The target is a DUF2442 domain-containing protein from Treponema.

Target sequence: MFKWAVTAVQPNPDFTLLITFAKGKKRLFDCKTIFNRKYAERLKDIDFFMKAKADHQTVMWTEDLDISPEFLYENSVKVK

Starting nanobody, numbered sequentially from its first residue: QVQLVESGGRLVQTGGSLRLSCAASGDVFSISIMGWFRQAPGKEREFVAAIKWSDGTTYYADSVAGRFTISRDNAKNTVALQMNSLKPEDTAIYYCAAWILLPGREPKQYWGQGTQVTVSS

Co-folded model of the target and the binder:
């Protein structure tokens, strides 16, 4: 299992994701940082955003919309 | 530690109105966002509405926009959900939720016990 394999996610109503990676490591990713990207347009809808799930070792909303686990790992911050 | 207590759920007819209330106690000064989720039988819990404490920004699920209004009592750590034009598909257990979102800290979320809303046809 790669270190950036996603095992759990908690979407928060401020558009952050609390992501659990391999070995139980938790990091916080701020989705607002990607809101300028065309593929993230639907994520601006809080109802849709809050349906995020950990699936296929990544964070997924639909079969056509997920975020690379490596990207999430590299662009998130450790939480205390 | 935050405790949330919902009230106001009951049986109403289609087209009716209902007001839910949620009182927060405990570490209430750190609450960043409060809101409502609901869960119908056999379905996943879904977002309904939220209000951001710092600036009063409100958020609504598309299914309730224009019918439901979330509000905060400025003097209390209480949120309310005014539900108008109720439909049978609004039938669910409604859960109050609160988030503590501090920079550099793990987000904490807290849930109430839920209050049943039943909308008859």
């Amino acid at each position: 299992m790669f270190k950036w394999a996603v095992t759990a996610v908690q979407p928060n109503p401020d558009f952050t994701l609390l992501i659990t990676f391999a070995k139980g490591k938790k990091r916080l990713f701020d989705c607002k940082t990607i809101f300028n990207r065309k593929y993230a347009e639907r994520l601006k809808d809080i109802d849709f955003f809050m349906k995020a799930k950990a699936d296929h070792q990544t964070v997924m909303w639909t079969e056509d919309l997920d975020i690379s686990p490596e990207f999430l790992y590299e662009n998130s911050v450790k939480v205390k | 530690q935050v405790q949330l207590v919902e009230s106001g759920g009951r049986l109403v007819q289609t087209g009716g109105s209902l007001r839910l209330s949620c009182a927060a106690s405990g570490d209430v000064f750190s609450i960043s966002i409060m809101g409502w989720f609901r869960q119908a039988p056999g379905k996943e819990r879904e977002f309904v509405a939220a209000i951001k404490w710092s600036d009063g920004t409100t958020y609504y699920a598309d299914s309730v926009a224009g019918r439901f209004t979330i509000s905060r009592d400025n003097a209390k750590n209480t949120v309310a959900l005014q539900m108008n034009s109720l439909k049978p598909e609004d039938t669910a257990i409604y859960y109050c939720a609160a988030w503590i979102l501090l920079p550099g800290r793990e987000p904490k979320q807290y849930w109430g016990q839920g209050t049943q809303v039943t909308v008859s046809s």

Every structure and every effect on binding described here was computed, and none was measured.

The first candidate carried I33W/W53R/G104N, with one swap in each of CDR1, CDR2 and CDR3. On a quick pass, the trio seemed to help binding, a plain predicted gain. Ile33 had rested against the target's Pro13 and Asp14, two loop residues; Trp33 kept only Pro13. Position 53 had no steady target contact before or after, and Asn104 lost the backbone-to-backbone hydrogen bond Gly104 had made with the target's Lys80. Nearby, Tyr59 picked up the target's Phe15 and Leu101 picked up Pro13. A broad aromatic ring against a proline is a reasonable explanation, though the three swaps were never separated. All three were carried forward in the new parent sequence.

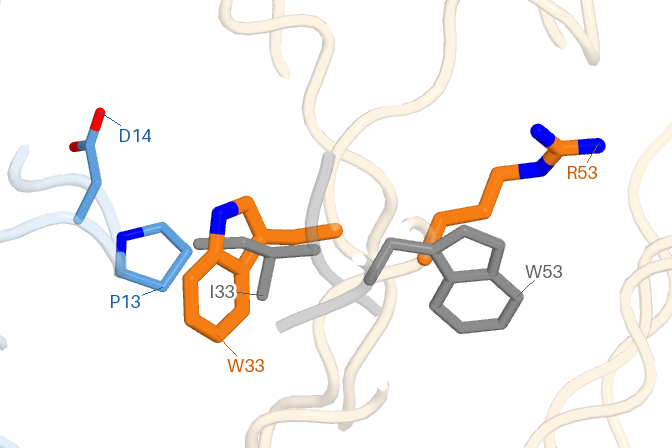
I33W and W53R beside the target's Pro13 and Asp14, with the old side chains in gray, the new ones in orange and the target's residues in blue. In every panel, a dashed line is a polar contact in that particular model; the description keeps to bonds found in a majority of the models.

Next came W33A/P107L, pairing the new CDR1 tryptophan with a proline near the end of CDR3. Predicted direction for binding: downward, and by a large margin. In the parent sequence, Trp33 covered the target's Pro13 while Pro107 sat against Leu18 and Leu28, on the target's strands. With both replaced, the model no longer placed the binder confidently, so no new contacts can be read. Alanine offers far less surface than tryptophan, which may have contributed, but the pair can't be split. The parent sequence stood.

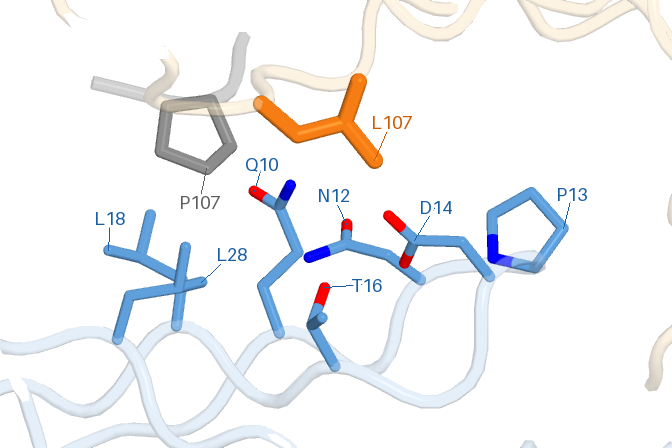
P107L laid onto the earlier design's pose, near the target's Leu18, Leu28 and Asn12.

Y59F/L101M/P107I touched CDR2 once and CDR3 twice. Incorporating the three was predicted to reduce affinity greatly. Tyr59 had contacted the target's Phe15 and Ile46, Leu101 had contacted Asn12, Pro13 and Asp14, and Pro107 had again held Leu18 and Leu28. The binding pose became too uncertain to show what replaced them. All three new side chains are nonpolar, so loss of greasy character is an unlikely explanation; the contacts don't say which swap mattered. None was kept.

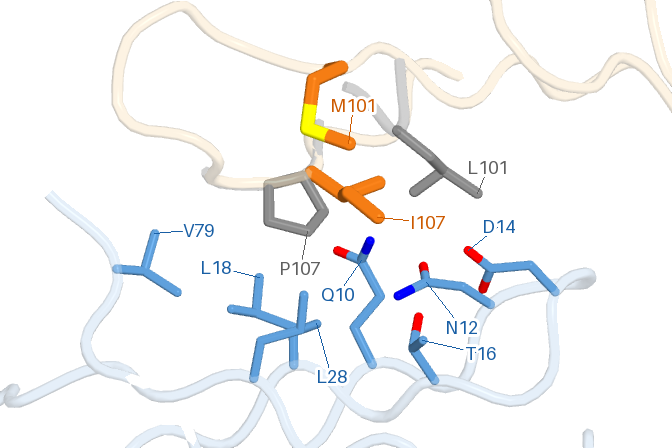
P107I and L101M laid onto the earlier design's pose, near the target's Leu18, Leu28, Asn12 and Asp14.

The following candidate, L102V/E106T/Q109L, changed CDR3 alone. A quick pass suggested it was binding-neutral, with a predicted strength about equal to the parent's. Leu102 had no steady target contact, and neither did Val102. Glu106 had formed a salt bridge with the target's Lys26 and touched Val79; Thr106 gave up that charge pairing but kept Val79, reached Leu18, and used its side chain to hydrogen-bond the backbone of Lys80. Leu109 stayed against Gln10, as Gln109 had. The new polar contact may have offset the lost charge pairing. With no predicted gain, the parent sequence was unchanged.

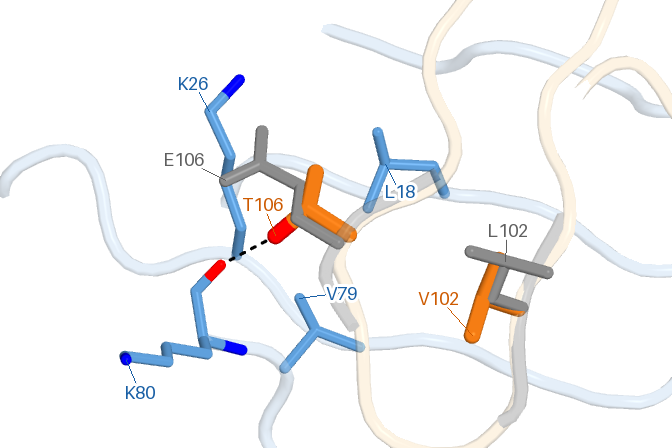
E106T and L102V near the target's Leu18, Lys26, Val79 and Lys80.

W33L/Y59W altered CDR1 and CDR2 together. The predicted direction was sharply downward. Trp33 had been stacked up against the target's Pro13, and Tyr59 had bridged Phe15 and Ile46. Afterwards the modelled arrangement was not reliable enough to assign contacts to either new residue. Leucine is greasy but lacks tryptophan's flat ring, a possible factor at position 33; what the larger Trp59 contributed is unresolved. Both swaps were dropped.

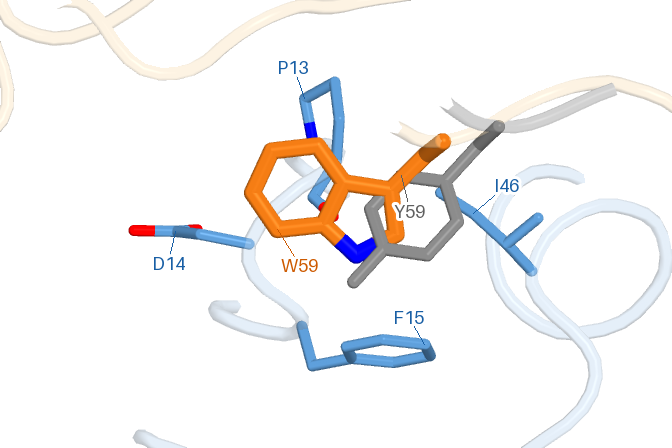
Y59W near the target's Phe15, Ile46, Pro13 and Asp14.

R105G/P107S involved two CDR3 neighbors. Incorporating them was predicted to cut affinity heavily. Arg105 had no steady contact with the target at this stage, whereas Pro107 lay against Leu18 and Leu28. The candidate lost its well-defined pose. Serine is small and polar, a poor match for two leucines, so that swap offers a plausible reason, although glycine's effect on the loop can't be excluded. The parent sequence carried on as before.

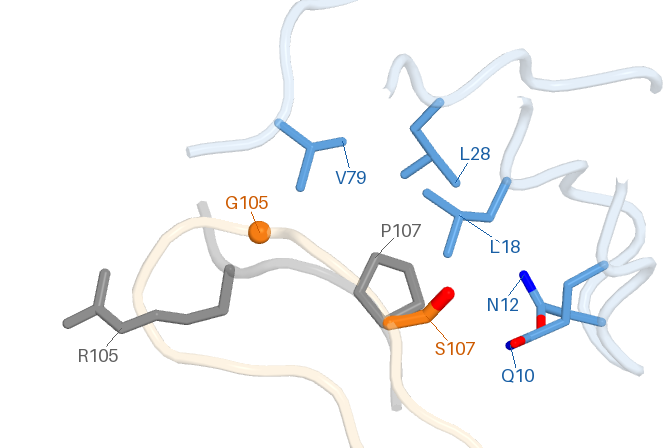
P107S and R105G laid onto the earlier design's pose, near the target's Leu18, Leu28 and Val79.

W33K/L101M combined a CDR1 swap with one in CDR3. On a quick pass it seemed to hurt binding, and the predicted loss was large. Trp33 had covered the target's Pro13; Leu101 had spanned Asn12, Pro13 and Asp14. No trustworthy pose remained for Lys33 or Met101. Lysine swaps an aromatic surface for a flexible charged chain, which probably suits a proline less well, even with the acidic Asp14 close by. The methionine's share is unknown, and neither swap was retained.

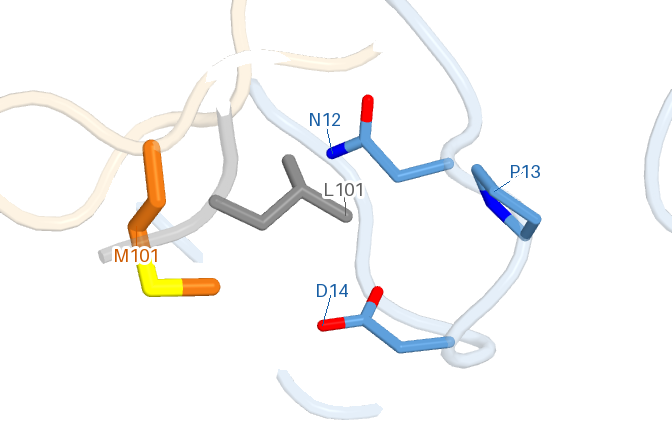
L101M laid onto the earlier design's pose, near the target's Asn12, Pro13 and Asp14.

W33I/K108P put isoleucine back at position 33 and a proline late in CDR3. For binding, the predicted direction was steeply downward. Trp33 had contacted the target's Pro13, while Lys108 had only grazed Gln10. The model lost confidence in where the binder sat. Since the starting nanobody also had Ile33 and still gave a readable interface, isoleucine alone may not account for the collapse; proline's rigidity at position 108 is another candidate cause. The parent sequence kept Trp33 and Lys108.

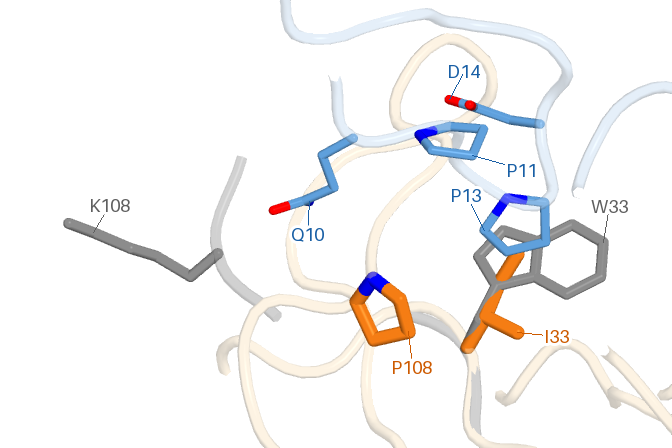
W33I and K108P laid onto the earlier design's pose, near the target's Pro13, Asp14, Gln10 and Pro11.

L101R/R105K changed two more CDR3 positions. Incorporating the pair was predicted to reduce affinity by a wide margin. Leu101 had nestled among the target's Asn12, Pro13 and Asp14, and Arg105 had made no steady contact. No dependable contacts could be assigned afterwards. Arginine might have been expected to favor Asp14 by charge, but any such attraction evidently did not rescue the candidate; burying a long charged chain where leucine had sat may have been costly. Both swaps were set aside.

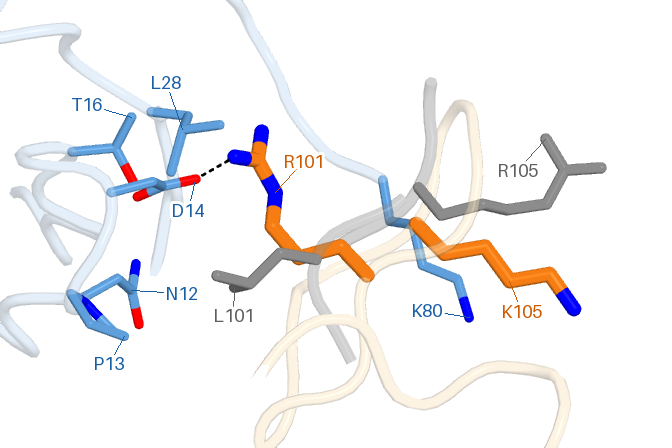
L101R and R105K near the target's Asn12, Pro13, Asp14 and Lys80.

A50V/L101I made two conservative changes, one in CDR2 and one in CDR3. A quick pass indicated that they helped binding, again a plain predicted gain. Ala50 had scarcely reached the target's Pro13, while Val50 made proper contact with it. Ile101 kept Asp14 but gave up Asn12 and Pro13. Elsewhere, Phe47 gained Asp47, Arg105 gained Lys80 and Glu106 gained Leu18, while Tyr59 lost Phe15. Valine's extra bulk against proline is a sensible partial explanation, but the swaps were tested only together. Both joined the parent sequence.

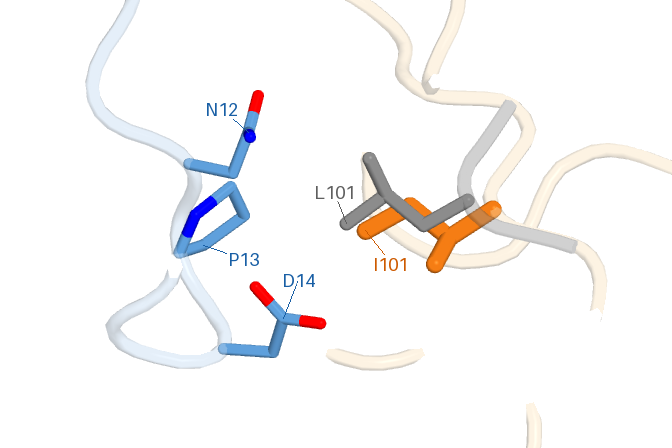
L101I near the target's Asn12, Pro13 and Asp14.

I101V/R105Q/E106Y then altered three CDR3 positions. The predicted direction was strongly downward, this time with contacts still readable. Val101 made only a faint contact with the target's Asp14, where Ile101 had sat firmly. Gln105 lost Lys80 and just brushed Val79. Tyr106 touched Leu18, Lys26, Val79 and Lys80, more residues than Glu106 had, but without the acid there was no salt bridge to Lys26. The lost charge pairing may have contributed alongside the two weakened contacts. The parent sequence was left alone.

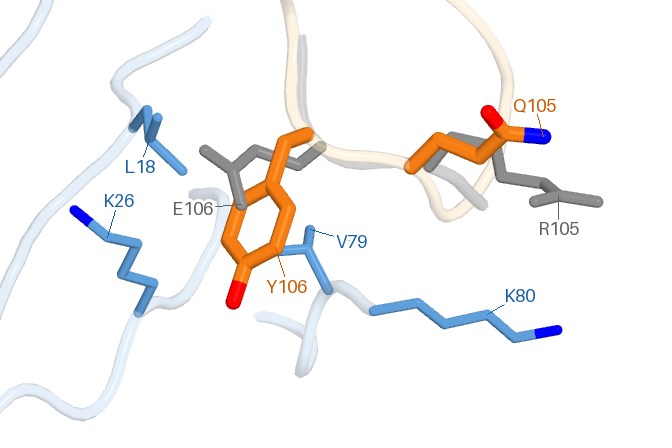
E106Y and R105Q near the target's Leu18, Lys26, Val79 and Lys80.

Y59W/R105H returned to CDR2 and CDR3. Incorporating the two was predicted to lower affinity, a plain loss rather than a drastic one. Tyr59 had held the target's Ile46; Trp59 kept it and added Phe15. His105 stayed against Lys80, as Arg105 had, and Asn104 gained a backbone-to-backbone hydrogen bond with Lys80. On contacts alone this looks like an improvement, so they don't explain the result. Neither swap was adopted.

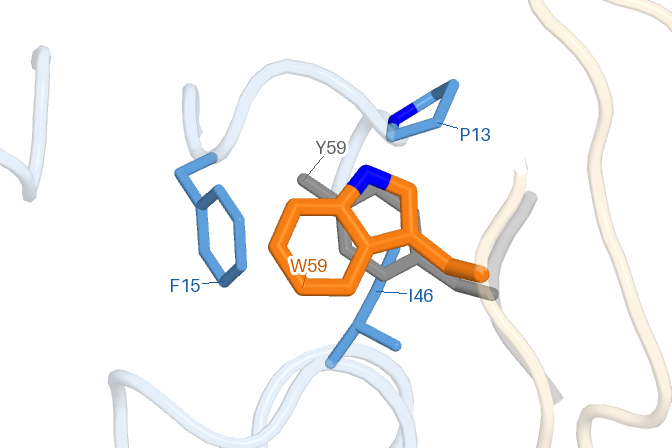
Y59W near the target's Phe15, Ile46 and Pro13.

W33V/W99L/R105Q removed two tryptophans, from CDR1 and CDR3, along with an arginine. On a quick pass this seemed to hurt binding, with a large predicted drop. Trp33 had contacted the target's Pro13, Trp99 had covered Asn12 and Pro13, and Arg105 had met Lys80. The candidate no longer settled into a confident pose. Losing both aromatic surfaces around one proline is a likely contributor, though the arginine swap clouds the picture. The parent sequence retained all three residues.

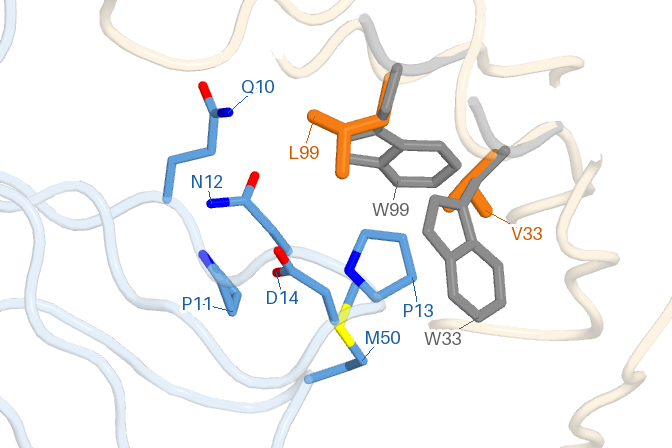
W99L and W33V laid onto the earlier design's pose, near the target's Asn12, Pro13 and Asp14.

N104S/P107Y changed two CDR3 positions. The direction of predicted binding was far downward. Asn104 had only skimmed the target's Lys80, and Ser104 did the same. Pro107 had touched Asn12, Leu18 and Leu28, whereas Tyr107 kept only Leu28. Arg105, itself unchanged, shifted from Lys80 to Val77. The bulkier, more polar tyrosine probably fitted this greasy patch less well than the compact proline. Nothing was carried forward.

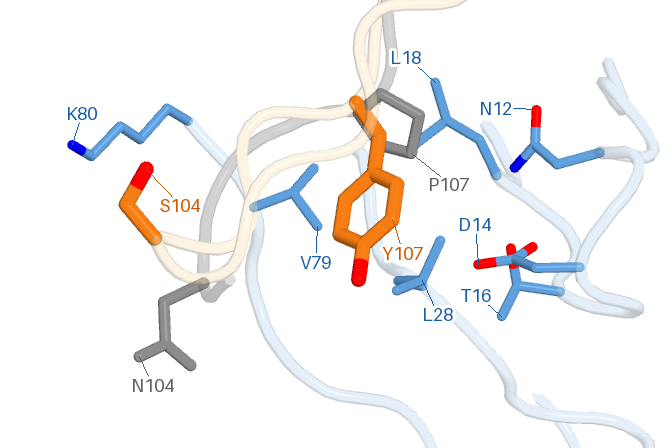
P107Y and N104S near the target's Leu18, Leu28, Asn12 and Lys80.

Y59L/Q109S paired a CDR2 swap with one late in CDR3. Incorporating them was predicted to weaken affinity, a plain loss. Leu59 still contacted the target's Ile46, as Tyr59 had. Ser109 hardly reached Gln10, which Gln109 had touched firmly, and the unchanged Trp99 lost Asn12. Serine's shorter side chain could explain the weaker contact at Gln10, but the pair leaves the main cause open. Tyr59 and Gln109 stayed.

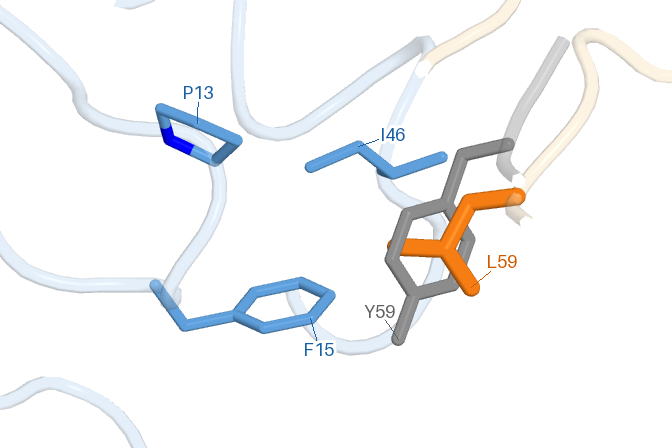
Y59L near the target's Ile46, Phe15 and Pro13.

Y59W/I101T/Q109L spanned CDR2 and CDR3. A quick pass again suggested harm to binding, and the predicted loss was large. Tyr59 had rested on the target's Ile46, Ile101 on Asp14 and Gln109 on Gln10. None of the replacements could be placed confidently. Threonine is more polar than isoleucine and may have suited position 101 less, but the three effects can't be disentangled. The parent sequence was kept.

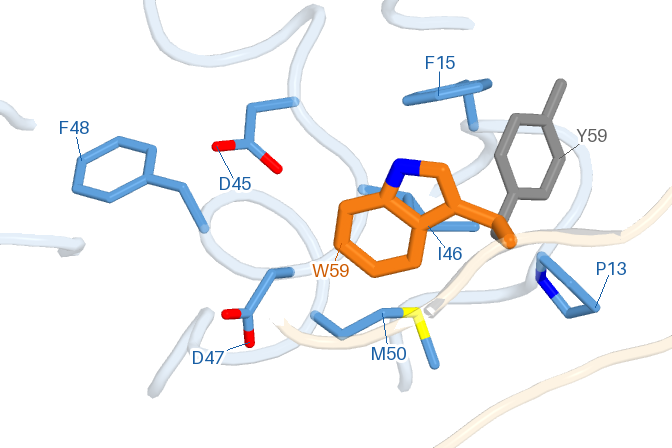
Y59W laid onto the earlier design's pose, near the target's Ile46, Phe15, Asp47 and Met50.

Y59F/R105D/E106S changed one CDR2 and two CDR3 positions. The predicted direction was downward once more, and steeply. Tyr59 had contacted the target's Ile46, Arg105 had contacted Lys80, and Glu106 had touched Leu18 and Val79 while pairing with Lys26. The pose lost its definition, leaving no replacement contacts to interpret. Serine cannot supply glutamate's negative charge, one plausible reason among three simultaneous changes. All three swaps were discarded.

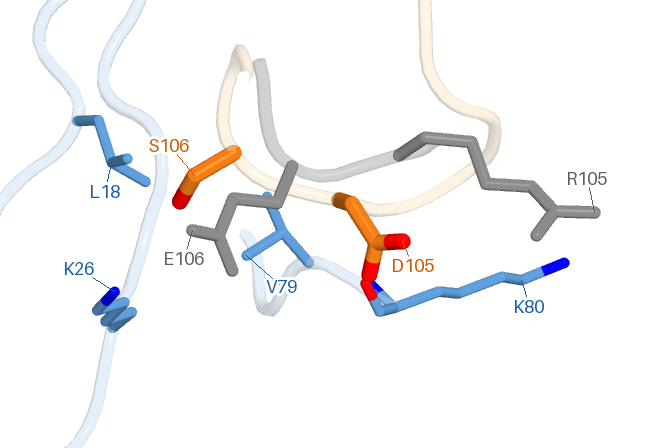
E106S and R105D laid onto the earlier design's pose, near the target's Lys26, Leu18, Val79 and Lys80.

The best candidate overall therefore combined I33W/W53R/G104N with A50V/L101I. It was predicted to bind far better than the starting nanobody, with moderate confidence in the modelled interface.

Final sequence: QVQLVESGGRLVQTGGSLRLSCAASGDVFSISWMGWFRQAPGKEREFVAVIKRSDGTTYYADSVAGRFTISRDNAKNTVALQMNSLKPEDTAIYYCAAWIILPNREPKQYWGQGTQVTVSS

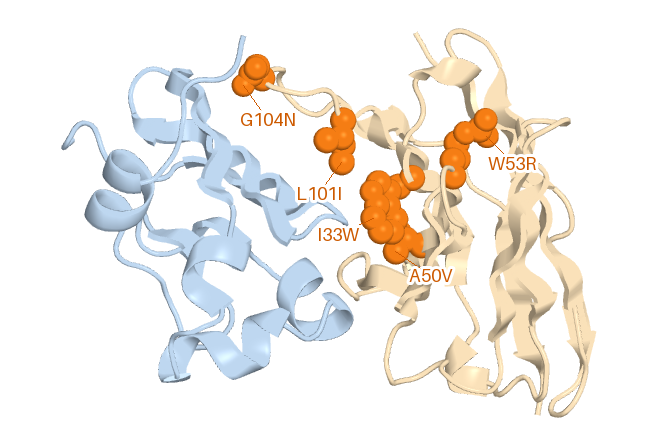
The whole final complex, with the target in pale blue, the binder in pale orange and the side chains that differ from the start as orange spheres.

The predictions favor a binder that closes around the target's Pro13 with nonpolar, largely aromatic side chains. Trp33 and Trp99 supply the rings and Val50 adds a compact contact. Every replacement of Trp33 came with a large predicted loss, always alongside other swaps. At position 101, beside Asp14, isoleucine is favored; methionine, arginine, valine and threonine all appeared in failing combinations.

Position 107 faces Leu18 and Leu28, and the predictions favor keeping its proline: leucine, isoleucine, serine and tyrosine all accompanied large losses. Next to it, an acid at 106 suits Lys26, though threonine was tolerated in one neutral combination. Tyr59 is the safest choice near Ile46, since phenylalanine, tryptophan and leucine never came with a gain. Gln109 is less strict, as leucine also appeared in that neutral candidate.

In the framework, Phe37 and Phe47 contact the helix bearing Ile46, Asp47 and Met50, and Glu44 forms a salt bridge with Lys53; none of these was varied. Asp62 sits near the target's Asp45 and Asp47, a likely charge clash, although its backbone also hydrogen-bonds Asp47. A neutral residue there remains an untested idea. Above all, the predictions advise against trading away the contacts at Pro13 or the Leu18 and Leu28 patch.